A binder for this MPN domain-containing protein, from unclassified Nitrospirota, has to cover exposed nonpolar side chains while accommodating the charges around them. The site offers a helix bearing proline and aromatic rings, edged by lysines and an arginine, with acidic loops and a tyrosine nearby. All structures and binding effects described here come from computation, not measurement.

Target sequence: MVAHAGETYPEECCGLLAGAVGRPTHLYRIQNVHETPKVFYEMAPKEQFYAFKNMRHNGLNLLAIYHSHPESPARPSQSDIRLAYDPEPCYLLISLQQLDQPQVRAYRIVDGAVAEEPLDVL

Starting binder: MKKIKKKIKKLKKKLKKEGMGDWVSLISEDDWEDDSPPSRSAFIHELNAIIIEIKKAKKKKDKKMLKKFILLMILLILIYIYKFIKHEIKKKNQ

In silico complex, binder last:
């Protein structure tokens, strides 16, 4: 995830993390196709279908959705909260506000309510 | 289940003729594990992905592409209904 965020800087990266509960085994890097990718992300629609087909084929569950904040902290924005329509996965944020010290934080977002989760809960 | 499966077959054929065969293969129920319950997250994200394509087609005023993605959305919904019913039937028989 951090490598992906660094490669797309100063644009937001995004993707999916899958596996068994507590055991992430697959990372799906997905292209950000948003019109303004420096401040927003939109996962490429067809790449999402490829990822979920691969998850079904390998018997994997979606564990997390991740994206990066190139210039802001690892906290969900108001837009991130509105767009978190799936309550089941964890939401991972990678801040590159300090490029030499990437910060990763995990959140549960359910019906607009945000709770930070420890990364070891994944 | 026979009616839903027939509708899925018919819609797959129509979408393949319209050049959407790669999308059809991505969501085909033939690739699913028979015993696996349908994933709620997969449905939500796949449905939203199609809605994004529908919005793009509306913005471009591309009526042909809009119709194709609406049909793809219907196919996705039918496939998930089919898989849900199939899973519930198996659960009852155990």
């Amino acid at each position: 995830m951090v490598a992906h965020a660094g490669e797309t800087y100063p644009e937001e990266c995004c993707g999916l993390l899958a596996g068994a509960v507590g055991r992430p085994t697959h990372l799906y890097r997905i292209q950000n196709v948003h019109e303004t990718p420096k401040v927003f992300y939109e996962m490429a629609p067809k790449e999402q279908f490829y990822a979920f087909k691969n998850m079904r084929h390998n018997g994997l569950n979606l564990l997390a959705i991740y994206h990066s904040h190139p210039e802001s902290p690892a906290r969900p924005s108001q837009s991130d909260i509105r767009l978190a329509y799936d309550p089941e996965p964890c939401y991972l944020l990678i801040s590159l506000q300090q490029l030499d010290q990437p910060q990763v934080r995990a959140y549960r977002i359910v019906d607009g309510a945000v709770a930070e989760e420890p990364l070891d809960v994944l | 289940m026979k009616k839903i499966k027939k509708k899925i077959k018919k819609l797959k054929k129509k979408l393949k003729k319209e050049g959407m065969g790669d999308w059809v293969s991505l969501i085909s129920e033939d690739d699913w594990e028979d015993d696996s319950p349908p994933s709620r997250s997969a449905f939500i994200h796949e449905l939203n992905a199609i809605i994004i394509e529908i919005k793009k087609a509306k913005k471009k005023k591309d009526k042909k592409m809009l119709k194709k993605f609406i049909l793809l959305m219907i196919l996705l919904i039918l496939i998930y209904i089919y898989k849900f019913i199939k899973h519930e039937i198996k659960k009852k028989n155990q």

At the start, the binder's second helix lays W23, L26 and I27 against the target's F49 and its neighbors. Its third helix runs past the target's P45, F49 and F52 and reaches Y85 and D86. Each design is compared with the parent sequence, meaning the best so far, and every mutation is in the binder.

The first design combines E to Q at position 46 with A to L at position 49, and is expected to reduce affinity sharply. In the parent's third helix, E46 lies against the target's F49 and F52 and pairs with its R56, while A49 touches its P45 and F49. The variant has no reliable pose. Lost charge or added bulk could be responsible.

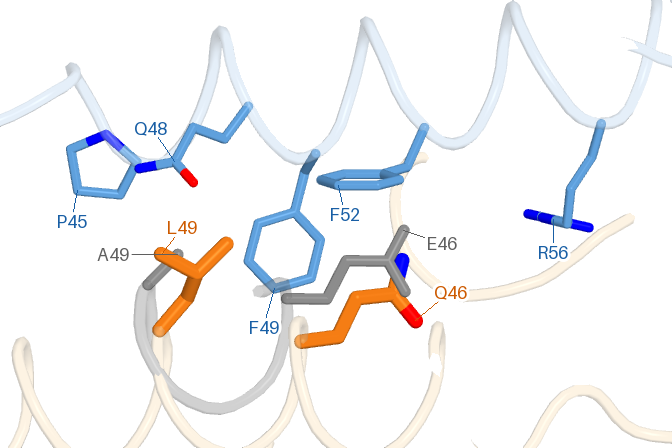
A to L at position 49 and E to Q at position 46 near the target's P45, F49, F52 and R56, with old side chains gray, new ones orange and target residues blue. These views use one predicted model apiece and draw its polar contacts as dashes; the description keeps to bonds found in a majority of the models.

N to P at position 48 is disfavored by the calculation. Proline still touches the target's Y85 but cannot make the asparagine's hydrogen bond to it. It may also distort the third helix, and several contacts elsewhere disappear.

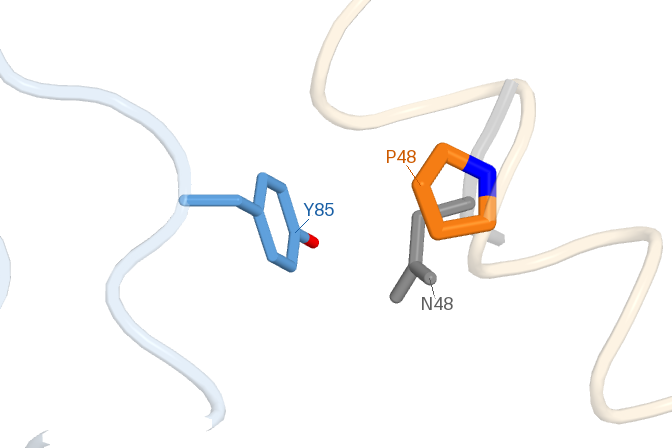
N to P at position 48, beside the target's Y85.

With I to V at position 50, predicted affinity is essentially unchanged. Both side chains rest on the target's F49 from the third helix, so the extra carbon of isoleucine appears dispensable.

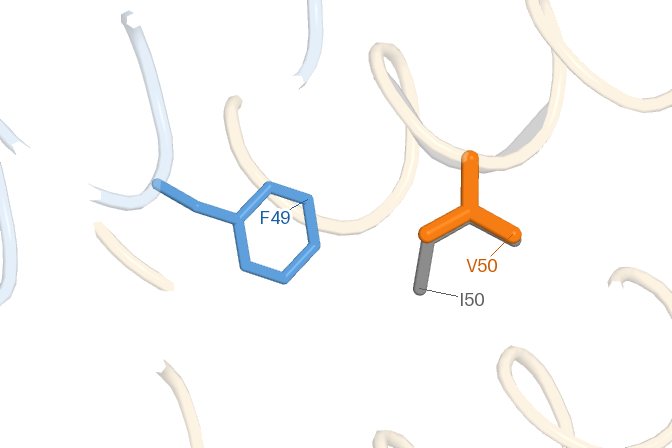
I to V at position 50, with the target's F49.

A to K at position 49 is strongly disfavored by the calculation. Alanine sits against the target's P45 and F49, whereas lysine yields no dependable bound structure. A long, charged side chain probably cannot fit this close nonpolar contact.

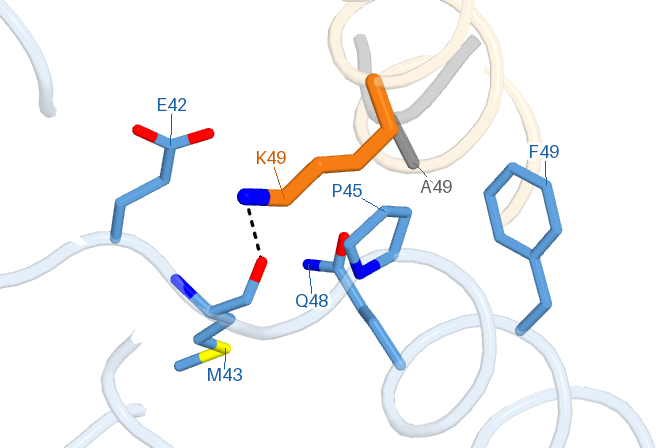
A to K at position 49 among the target's E42, M43, P45, Q48 and F49.

The calculation is indifferent to K to I at position 59. A salt bridge from the third helix to the target's E35 disappears, and isoleucine finds no lasting partner. This peripheral ion pair seems to contribute little.

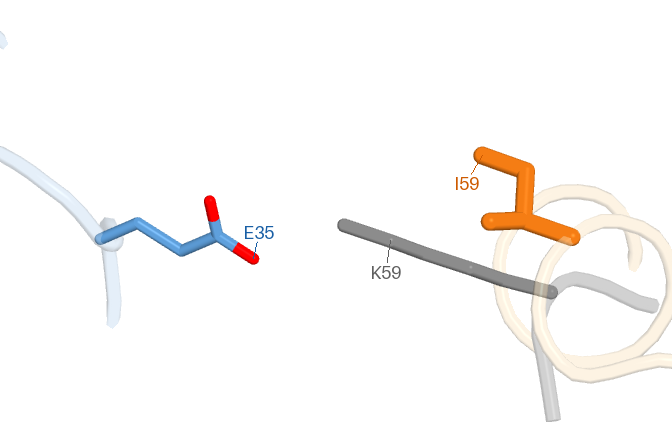
K to I at position 59, with the target's E35.

Together, L to R at position 26 and A to Q at position 42 are expected to reduce affinity greatly. The binder's L26 had nestled among the target's K46, F49 and Y50, and its A42 against F52. No trustworthy pose remains. Both mutations put larger polar groups against aromatic rings, and either could be the cause.

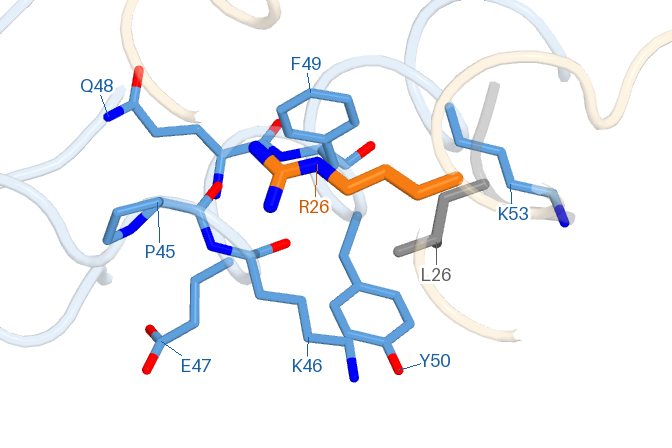
L to R at position 26, with the variant overlaid on the earlier design's pose near the target's K46, F49, Y50 and K53.

I to Y at position 27 is expected to reduce affinity. Tyrosine still meets the target's F49, but the binder's L26, D31 and W32 lose packing against the target's K46, K53 and R56, respectively. The larger ring may shift the second helix and the loop after it.

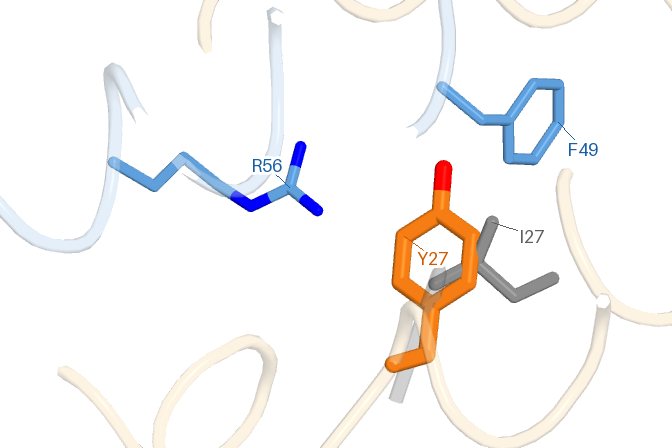
I to Y at position 27, near the target's F49 and R56.

The calculation heavily disfavors E to I at position 46 paired with E to F at position 53. The parent's E46 pairs with the target's R56 beside F49 and F52, and its E53 covers the target's P45. The variant cannot be placed with confidence, so simply making this face greasier does not appear to help.

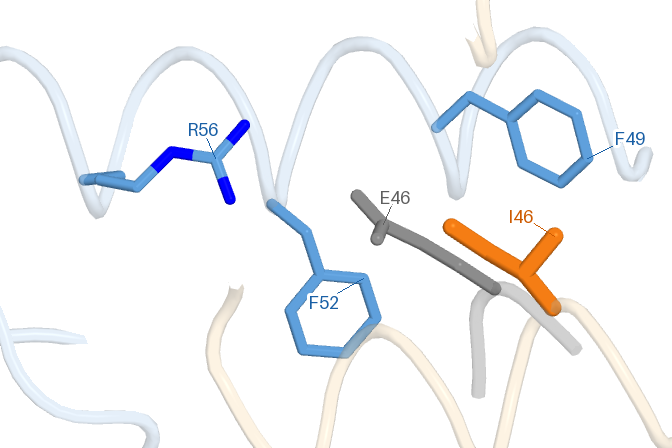
E to I at position 46, with the target's F49, F52 and R56.

R to E at position 40 plus E to L at position 53 leaves expected affinity about level. Binder position 40 goes from grazing the target's E88 to having no stable contact, while leucine covers the target's P45 as glutamate did. Neither position seems to depend on its original charge. The starting binder remains the parent sequence.

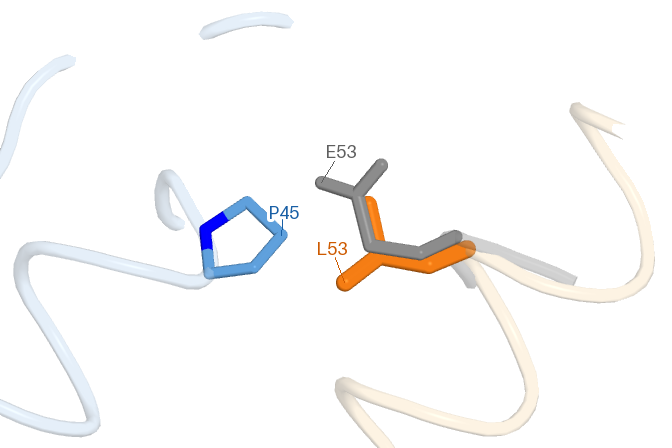
E to L at position 53, beside the target's P45.

E to N at position 46 with I to R at position 52 is expected to enhance affinity. The binder's N46 gives up the salt bridge to the target's R56 and the contact with F52, stays on F49, and gains a hydrogen bond to Q48. Where isoleucine only touched the target's E42 and P45, the binder's R52 forms a salt bridge with E42. The target's R56 now engages the binder's loop through D34 and the P37 backbone. Better matching of polar partners may explain the gain, though neither mutation can be credited alone. Both enter the parent sequence.

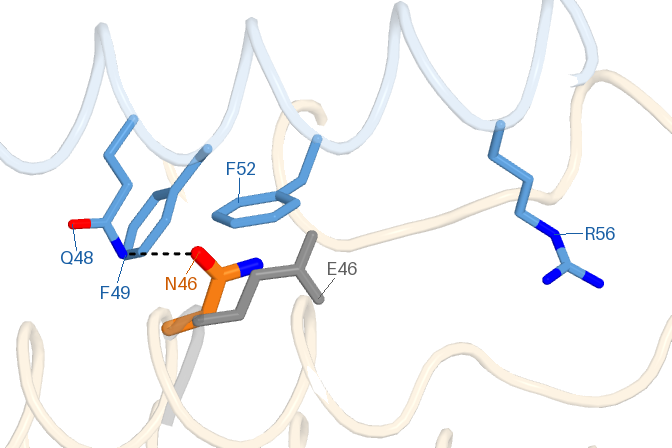
E to N at position 46, with the target's Q48, F49, F52 and R56.

A design with W to Y at position 32 and A to F at position 49 is strongly disfavored by the calculation. Binder loop position 32 leaves the target's K53 and R56 for H57. Phenylalanine touches the target's P45 as well as F49, but the binder's N46 loses its bond to Q48 and its R52 loses E42. The ring may wedge the third helix away, although the loop mutation could also matter.

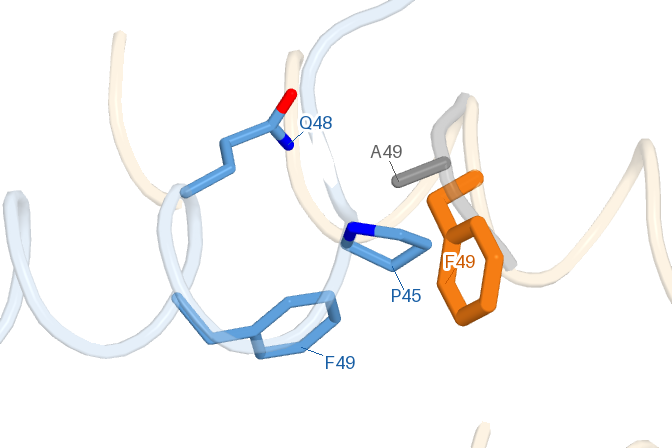
A to F at position 49, near the target's P45, Q48 and F49.

E to I at position 29 and D to N at position 34 are, as a pair, neutral in the calculation. In the binder's loop, I29 gains packing on the target's K53, while position 34 goes from a salt bridge with the target's R56 to a glancing contact. The effects may cancel, or both may be small.

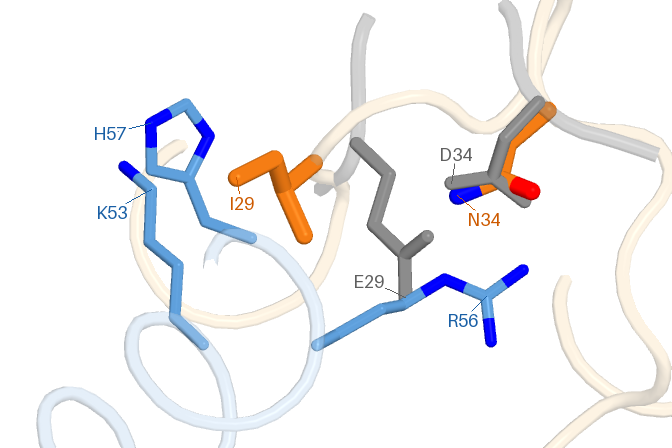
E to I at position 29 and D to N at position 34, with the target's K53, R56 and H57.

No appreciable change in affinity is expected from E to Q at position 53. Glutamine keeps the contact with the target's P45 and removes a negative charge near its E42. That repulsion apparently costs little, perhaps because the binder's R52 offsets it.

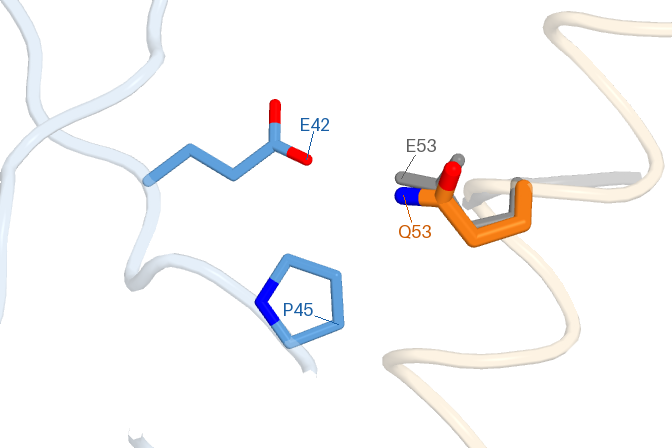
E to Q at position 53, near the target's E42 and P45.

S to R at position 36 is favored by the calculation. Serine in this binder loop bonds to the target's R56 only through its backbone. Arginine retains that bond, adds a hydrogen bond to the backbone of R56, and packs against the residue. These contacts seem to outweigh the closeness of like charges, and the mutation joins the parent sequence.

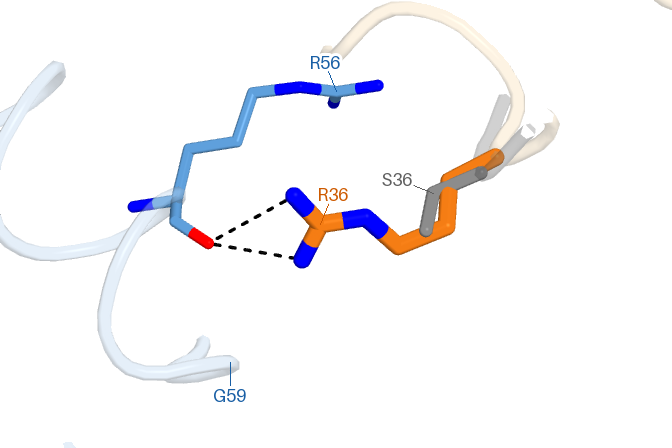
S to R at position 36, with the target's R56 and G59.

Combining L to E at position 26 with H to I at position 45 is expected to reduce affinity. The binder's E26 keeps the target's F49 but loses K46 and Y50. Its I45 still packs on the target's F52 and D86, but leaves Y85 and lacks histidine's hydrogen bonds to Y85 and D86. Poorer nonpolar coverage and lost polar bonds are both plausible causes.

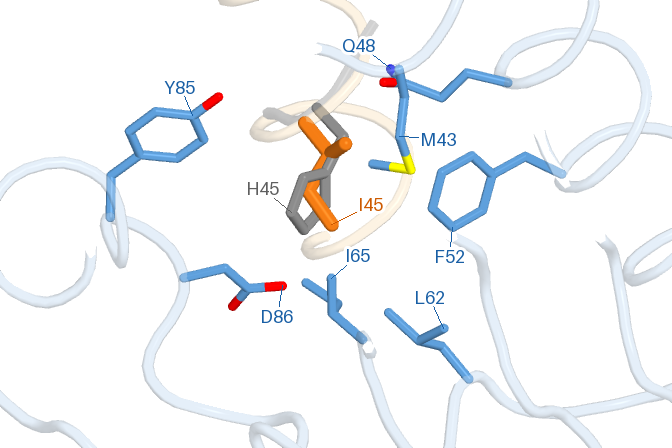
H to I at position 45 among the target's Q48, F52, Y85 and D86.

The calculation disfavors A to G at position 49. Without the methyl group, this position loses the target's F49 and only brushes P45, and glycine may also loosen the helix. Given the results with larger residues, the space appears suited to alanine.

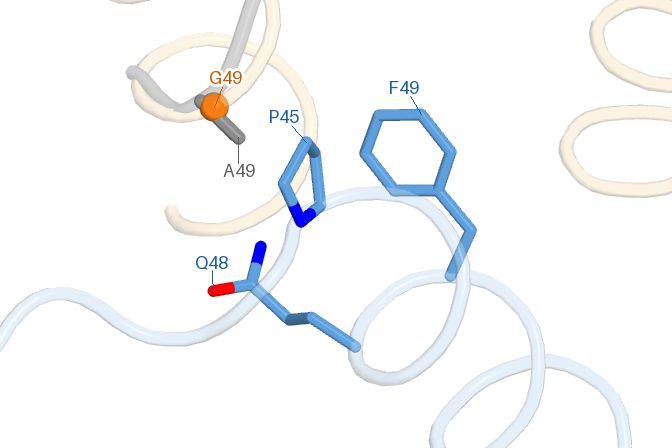
A to G at position 49, with the target's P45, Q48 and F49.

K to R at position 56 makes little difference to predicted affinity. Either side chain reaches from the binder's third helix to form a salt bridge with the target's E42, so the two cations appear interchangeable.

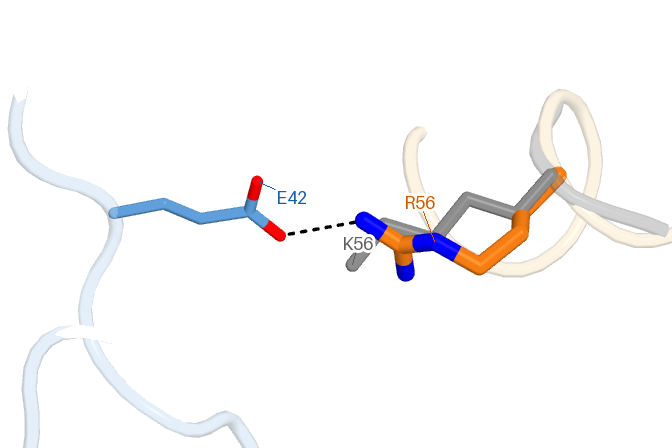
K to R at position 56 of the binder, beside the target's E42.

L to I at position 26, together with R to S at position 36, is expected to reduce affinity substantially. Isoleucine touches the same target residues as leucine: K46, F49 and Y50. Serine retains only its backbone bond to the target's R56, undoing the earlier gain. The drop is larger than that gain, so isoleucine's branching may also fit poorly, though its contacts do not show this.

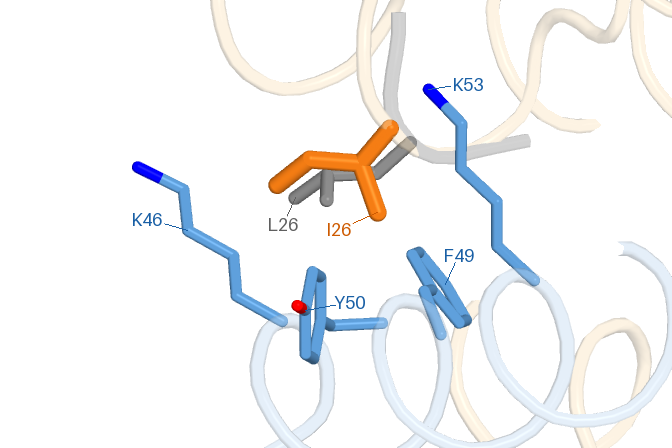
L to I at position 26, with the target's K46, F49, Y50 and K53.

I to V at position 44 with K to R at position 83 is favored by the calculation. Valine preserves the third helix's contact with the target's Y85. From the binder's fourth helix, R83 packs on the target's R56, where lysine only brought a like charge close. Flat guanidinium groups can stack, which might help, but the contributions of the two mutations are not separated. Both are kept.

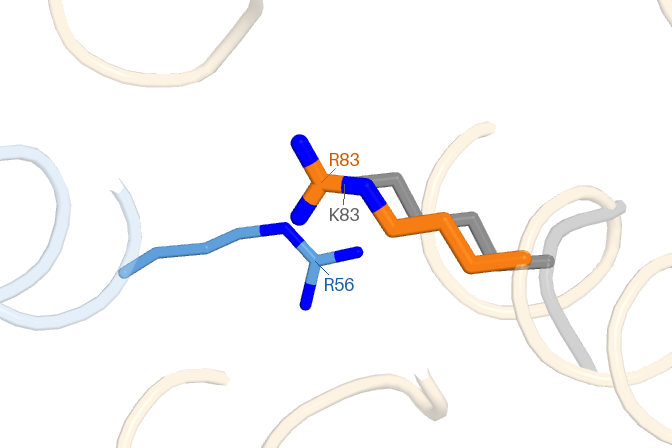
K to R at position 83, next to the target's R56.

This design is the best overall, with a confidently modeled interface and far stronger predicted binding than the start. It carries R36, V44, N46, R52 and R83.

Final binder: MKKIKKKIKKLKKKLKKEGMGDWVSLISEDDWEDDRPPSRSAFVHNLNAIIREIKKAKKKKDKKMLKKFILLMILLILIYIYRFIKHEIKKKNQ

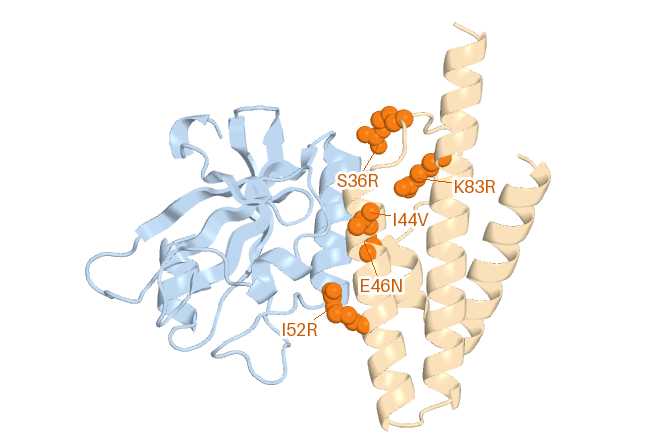
The final complex, with the target pale blue, the binder pale orange, and side chains that differ from the start as orange spheres.

The predictions favor nonpolar coverage of the target's F49 and its neighbors by the binder's W23, L26 and I27, with isoleucine or valine at position 50 and alanine at 49. Around this core, they favor a design with N46 bonding to the target's Q48, H45 bonding to its Y85 and D86, and positive side chains at binder positions 52 and 56 facing its E42. The target's R56 is best served by packing and backbone hydrogen bonds, with arginine at binder position 36 and possibly 83. Binder positions 53 and 59 appear more tolerant.

The calculations argue against lysine or glycine at binder position 49, proline at 48 and tyrosine at 27. Bulky nonpolar residues at 49 and any replacement of L26 also look risky, although those mutations appear only alongside others.